Mutational analysis of a minibinder against NADH dehydrogenase assembly factor 3

The target was NADH dehydrogenase [ubiquinone] 1 alpha subcomplex assembly factor 3 from Alphaproteobacteria.

Target sequence, possibly a single domain: MSEEAARPRKVVTAYGDGGFRIAGDRVEGSVIVFPEFFLPWPVAIKSQIRPDSFAEVIEHANKVDILLLGCGKEPPLVSEEIRNALRPHGVIIDAMDTGAACRTFNILLAEGRAVAAALIAI

Starting sequence of the 64-residue binder: QSFLEDLERVMEAIENIYLQKFGRRLSKEEIEKFEEMYIEDYKRFARRGGIYDWEELRRLRRRR

The predicted pose of the binder on its target:
Amino acid sequence: MSEEAARPRKVVTAYGDGGFRIAGDRVEGSVIVFPEFFLPWPVAIKSQIRPDSFAEVIEHANKVDILLLGCGKEPPLVSEEIRNALRPHGVIIDAMDTGAACRTFNILLAEGRAVAAALIAI
Amino acid sequence: QSFLEDLERVMEAIENIYLQKFGRRLSKEEIEKFEEMYIEDYKRFARRGGIYDWEELRRLRRRR
């Protein structure tokens, strides 16, 4: 039994109104989405982000090559402090608006890539 | 943000990831495939993330 054969993919099918629809579930607030699960993320705006905001990504870093950051309404910039927190774990981060992050995540997920998305709700 | 700006950013993100993690650029076939996947996802998201410009998308598809 392969690991992938037993796990449903977590496609993001909607965003807006302060939340997301992920694999049929309505989720309020910001989220971190992995291919097989998602977690609430207590980050309402990008300026609240600290290195420990990505603790769950680091915990699963063996399954994450790429982290997409959906920045909500703030400019899509990532500090060197954040990049340095992820780099030792082999995780690159790319920041974009939340909508673009959802769409990029879905594409990479469908391609079977080791992608996660940290998405600020808008 | 226009449809074209969003598509460009999404494709840029995918290209950067392939270069950084896989050491190569996308092939022409991969670019076309990912653009088509983007269009299908765009249709899916139109109702929730705000109003996407379906008129602009139709104009661009007609020209291509």

All structures, and all gains, losses and unchanged outcomes described here, were computed rather than measured.

1. The binder mutations F34M+F45W+G49M ranked worse than the starting design. In helix 2, F45 had lain against target V12 through Y15, C102 and R103, whereas tryptophan engaged only target Y15, with an added hydrogen bond. M34 still met target I107 and E111, and loop position 49 made no steady contact. The narrower reach at 45 may have contributed, although it was not tested alone.

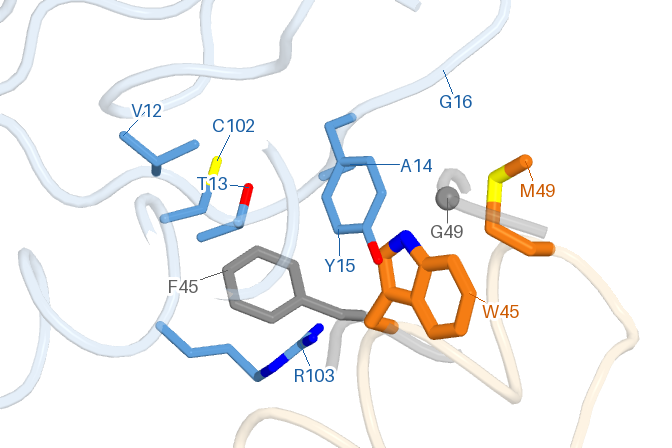
F45W and G49M are shown with target V12 through G16, C102 and R103, with old side chains in gray, new ones in orange and target residues in blue. These views use one predicted model apiece and draw its polar contacts as dashes; the discussion ignores those that don't recur across predictions.

2. R9H+A13L+I17P, all in helix 1, had a strongly negative predicted effect. A13 and I17 had rested on target M96 and I66, respectively, and R9 had grazed target M96. The variant could not be placed reliably on the target. Proline tends to disrupt helices, which offered one plausible explanation.

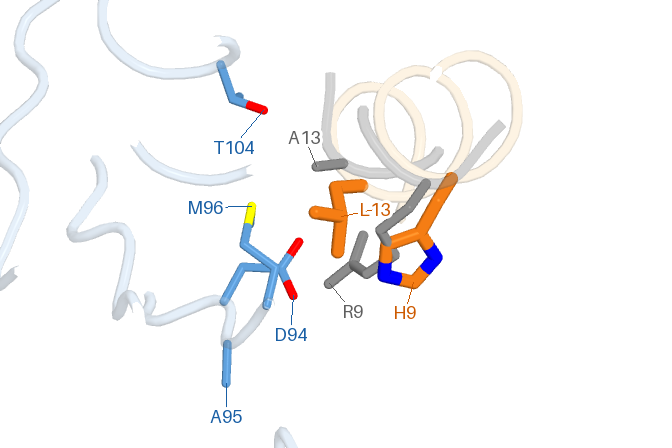
A13L and R9H are superimposed on the earlier design's pose beside target D94, A95, M96 and T104.

3. M37N+R48W+Y52E greatly underperformed the starting design in silico. In helix 2, N37 retained contact with target I107 and added a hydrogen bond to target E111. In the following loop, W48 lay against target Y15 as arginine had, but E52 lost the tyrosine's contact with that ring. Lost aromatic packing may have outweighed the new bond.

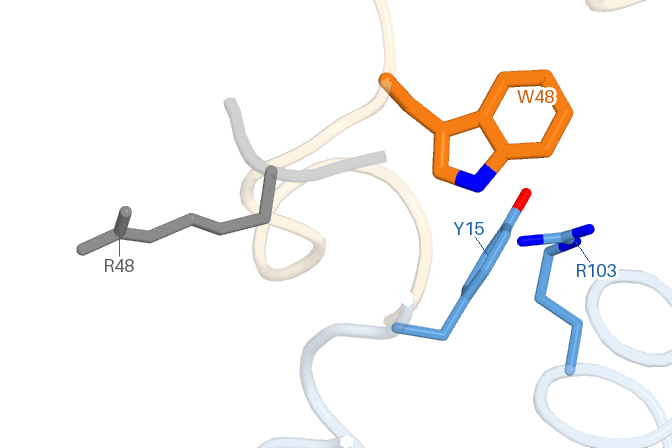
R48W is shown near target Y15 and R103, with the old binder laid onto the new pose.

4. Y42L, in helix 2, outperformed the starting design in silico and was carried forward. Tyrosine had made no steady target contact, and leucine only brushed target R103, but the neighboring binder residue D41 now packed against target N106. The benefit may have been indirect, with the smaller side chain letting the helix settle against the target.

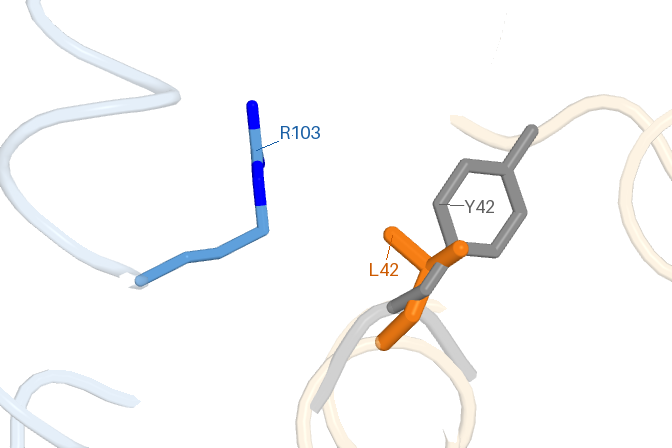
Y42L is shown beside target R103.

5. Added to the Y42L design, I14L+F45E+R59E ranked far worse. E45 exchanged the ring's packing against target T13, A14, Y15 and R103 for a salt bridge to that arginine. In helix 1, L14 reached target T104 as well as I107 and L108, while binder V10 lost target T104. Position 59, in helix 3, stayed off the interface. The contributions could not be separated.

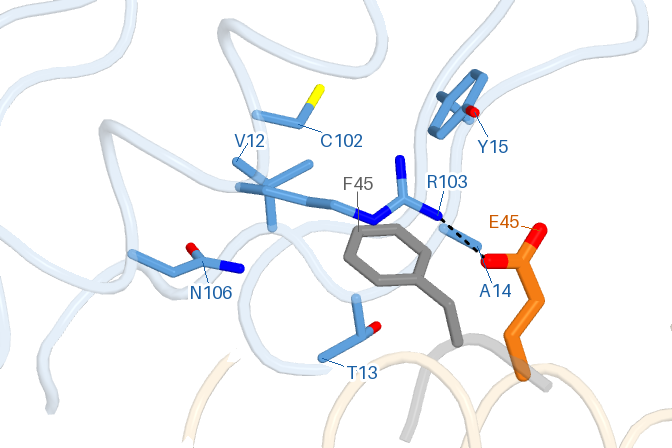
F45E is shown among target V12 through Y15, C102, R103 and N106.

6. The predicted effect of D6N+I17E+L42E was strongly negative, and no dependable bound arrangement emerged. In helix 1, D6 had formed a salt bridge with target R103, despite lying near the like-charged target D97, and I17 had covered target I66. Removing that bridge and putting charges at the nonpolar positions 17 and 42 were all possible causes.

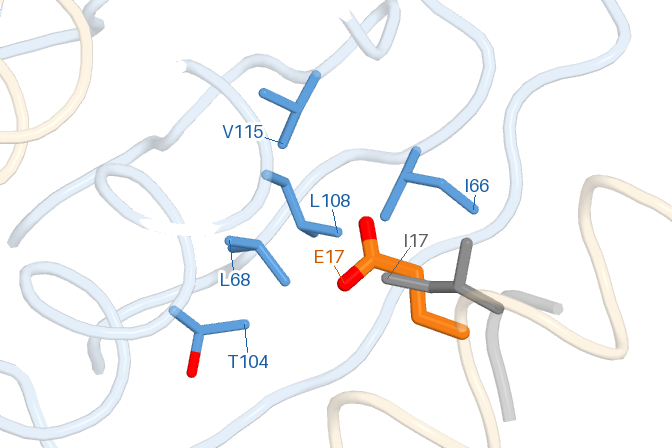
I17E is overlaid on the earlier design's pose near target I66, L68, L108 and V115.

7. Y18L, in helix 1, ranked far worse than the best design so far. The tyrosine had both packed against and hydrogen-bonded to target R113, and without it the binder's placement became uncertain. Leucine has neither a ring nor a hydroxyl, suggesting that one or both mattered beside this arginine.

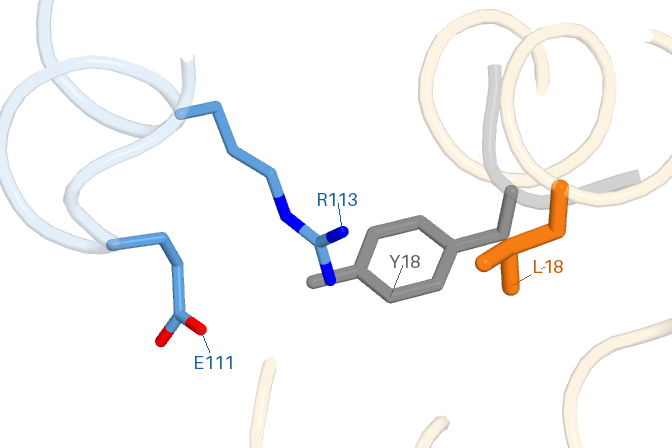
Y18L is shown with target E111 and R113.

8. F22K, also in helix 1, underperformed by a wide margin in silico. Phenylalanine had lain against target R113, whereas lysine brought a like charge close to it. Binder R9 also traded its contacts with target A95 and M96 for a salt bridge to target D97. Replacing aromatic packing with repulsion was the likeliest cause of the decline.

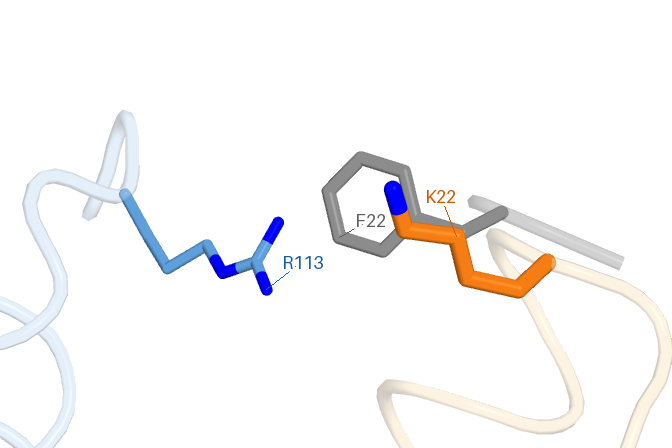
F22K is shown next to target R113.

9. For Y38W+D41L+R48L, the predicted effect was large and negative. In helix 2, Y38 had contacted target R103 and D41 had hydrogen-bonded to target N106, while loop residue R48 had only skimmed target T13. With no trustworthy model of the new complex, the contacts could not identify the cause.

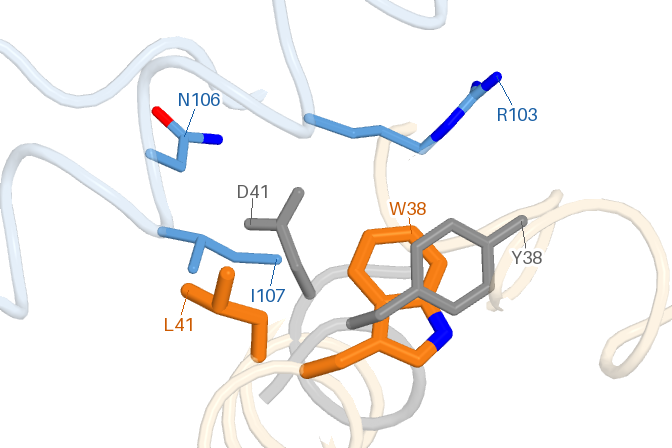
D41L and Y38W are shown with target R103, N106 and I107.

10. R9M+I14P+F45I ranked far worse and left the binding mode unresolved. R9 had formed a salt bridge with target D94, hydrogen-bonded to the backbone of target A95 and leaned on target M96. I14 had met target I107 and L108, and F45 had covered the target strand around A14. All three sites were altered, and proline may also have distorted helix 1.

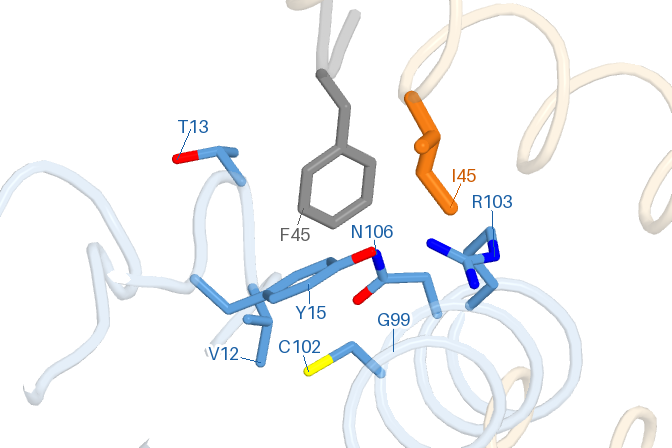
F45I is placed on the earlier design's pose among target V12, T13, Y15, C102 and R103.

11. R9L+M37A+R48E markedly underperformed the best design so far in silico. L9 kept none of the arginine's contacts, A37 scarcely reached target I107 and E111, and E48 had no steady partner. The binder shifted, and its V10 left target A100 and T104. Thinning the contacts of both helices at once may have unseated it.

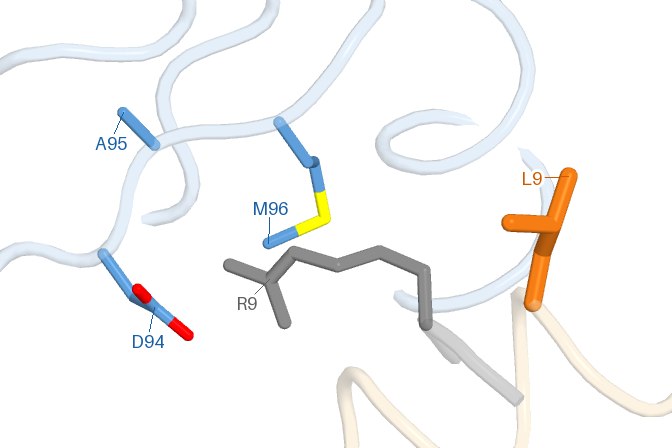
R9L is shown beside target D94, A95 and M96.

12. M37V+D41A+L42F, all in helix 2, ranked far worse. The original residues had contacted target I107, N106 and, lightly, R103, respectively, but the variant had no reliable position on the target. Shorter side chains at 37 and 41, or the return of an aromatic ring at 42, could have been responsible.

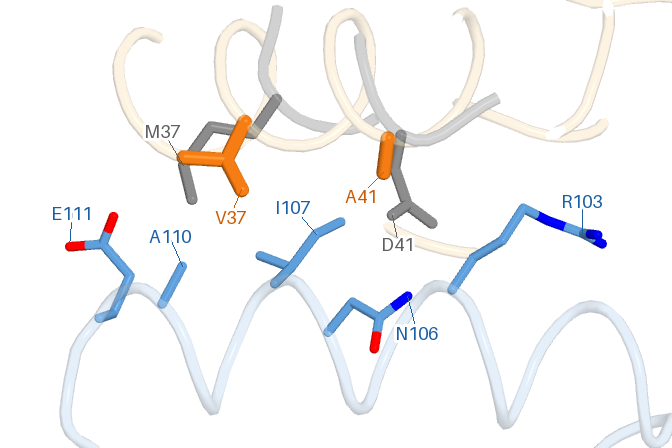
M37V and D41A are shown along target R103, N106, I107, A110 and E111.

13. The predicted effect of R9V+D41I+F45E was roughly neutral, and the variant was not retained. V9 gave up the arginine's polar bonds, and E45 again traded aromatic packing for a salt bridge to target R103. I41 left target N106 to pack against target R103 and I107, while binder L42 settled onto the same arginine. These nonpolar contacts may have offset the losses; neither R9 nor F45 was indispensable in this combination.

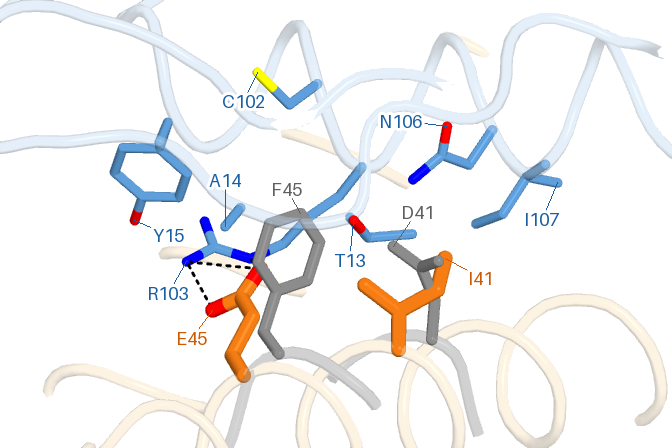
F45E and D41I are shown with target T13 through Y15, R103, N106 and I107.

14. D41V+R48E+R61M outperformed the Y42L design in silico and became the best design so far. V41 lost the hydrogen bond to target N106 but packed against both it and target R103. Neither E48 nor M61, both in loops, made steady target contact. However, binder G50 gained a backbone-to-backbone hydrogen bond with target Y15, and binder I51 and Y52 gained packing on target Y15 and A14, respectively. Nonpolar packing at 41 and a better-seated loop plausibly helped, although no single mutation could be credited.

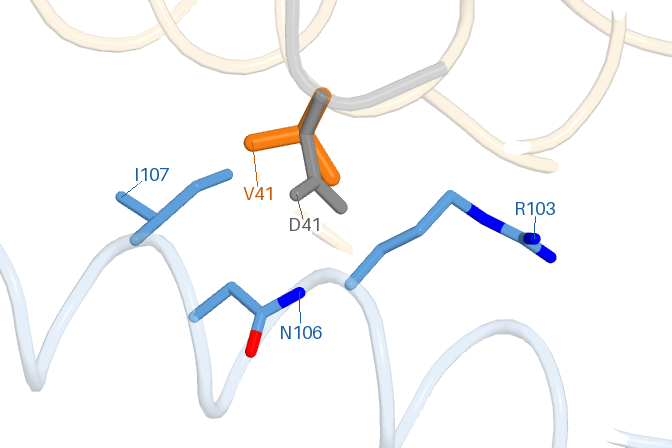
D41V is shown against target R103, N106 and I107.

15. On this new background, I14L ranked worse. Isoleucine had contacted target I107, and leucine extended to target T104 and L108 as well. Yet binder V10, I17 and M37 lost their contacts with target T104, L108 and E111, respectively. The differently branched side chain appeared to gain its packing at the expense of its neighbors.

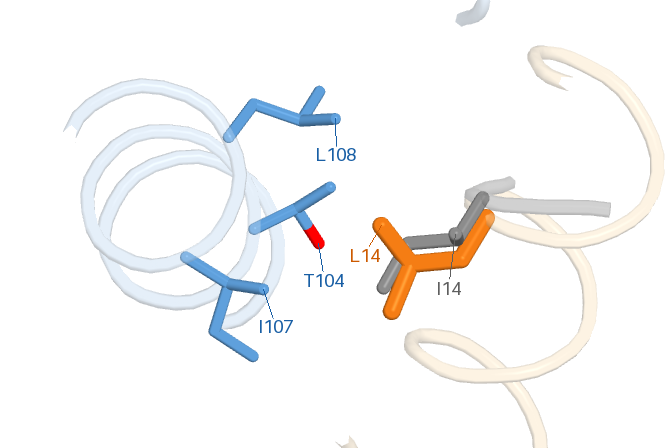
I14L is shown among target T104, I107 and L108.

16. R9W+Y18D+Q20L, all in helix 1, had a strongly negative predicted effect and yielded no credible complex. The mutations removed the side chains that had bonded to target D94, A95 and R113, along with the glutamine resting on target I92. Loss of Y18 may have been sufficient, given variant 7, even though aspartate could in principle pair with arginine.

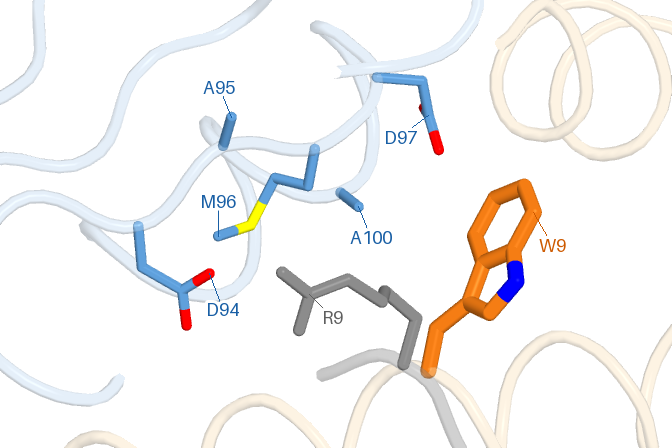
R9W is superimposed on the earlier design's pose near target D94 through D97 and A100.

17. Y18L, now applied to variant 14, again underperformed severely in silico. This time the complex could be interpreted: leucine made only glancing contact with target R113, the hydrogen bond was gone, and binder F22 also lost its packing on that arginine. Y18 therefore seemed to support an arrangement in which both binder rings engaged the same target side chain.

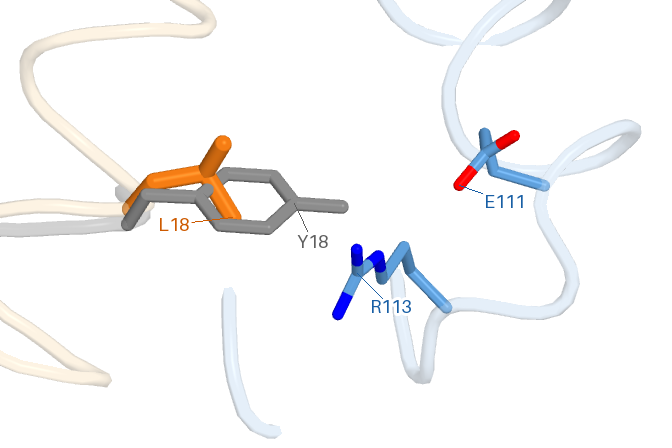
Y18L is shown beside target E111 and R113.

18. The predicted effect of Y38H, in helix 2, was negative. Histidine packed against target R103 and I107, which tyrosine had only brushed in this background. Binder L60 also reached target R103, while binder V10 lost target T104. That loss recurred from variants 5, 11 and 15, but the contacts did not clearly explain the decline.

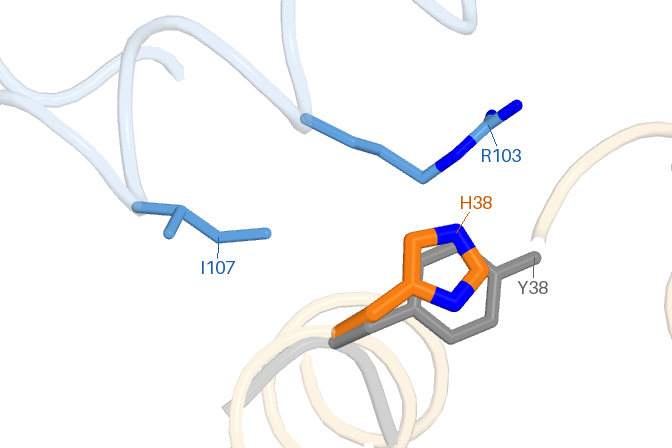
Y38H is shown with target R103 and I107.

19. A13L+Y38K+R44A ranked far worse, with no convincing placement on the target. All three original residues had made only light contact: A13 with target D94, M96 and T104, Y38 with target R103 and I107, and R44, in helix 2, with target T13. Leucine may have crowded position 13, as it may have in variant 2, or lysine may have repelled target R103.

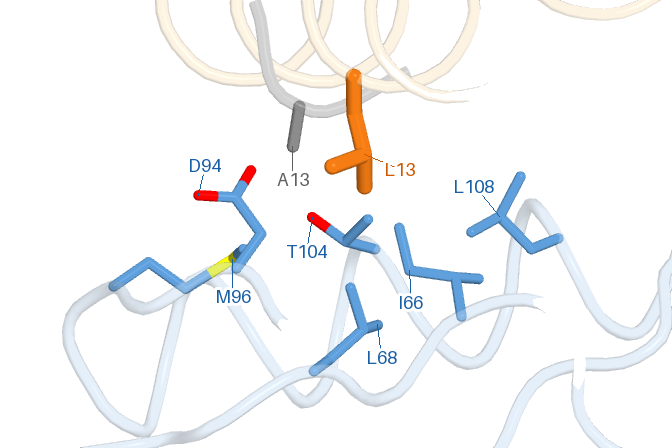
A13L is shown among target I66, L68, D94, M96, T104 and L108.

The best design overall was variant 14, which carried D41V+Y42L+R48E+R61M relative to the start. It ranked far better than the starting design, and its interface was predicted with confidence.

Final sequence: QSFLEDLERVMEAIENIYLQKFGRRLSKEEIEKFEEMYIEVLKRFAREGGIYDWEELRRLMRRR

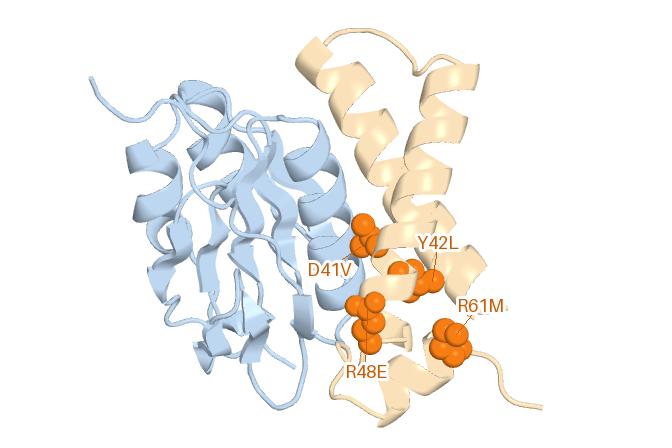
The whole final complex is shown with the target in pale blue, the binder in pale orange and the side chains that differ from the start as orange spheres.

Taken together, the predictions favored aromatic residues at binder positions 18 and 22, around target R113, with tyrosine at 18 also supplying a hydrogen bond. Single mutations supported this preference most clearly. In the favored model, the nonpolar binder residues V10, I14, I17, F34 and M37 covered target I66, A100, T104, I107 and L108, with isoleucine preferred to leucine at 14. Salt bridges bordered this patch, joining binder D6 and E56 to target R103, binder R9 to target D94, binder K33 to target E111 and binder D53 to target K73.

In helix 2, the predictions favored leucine over tyrosine at 42, tyrosine over histidine at 38 and, on evidence from combined mutations only, valine or perhaps isoleucine at 41. Binder F45 and loop residues 50 to 52 engaged the target strand around Y15 through packing and backbone hydrogen bonds. R9 and F45 were replaced without predicted cost only in the variant that also carried D41I.

The predictions argued against leucine at 18 and a positive charge at 22. Less certainly, they disfavored proline in helix 1, bulk at 13, charge at 17 and shorter side chains at 37. Extra contacts at one position brought no predicted benefit when other binder residues, notably V10, lost their packing.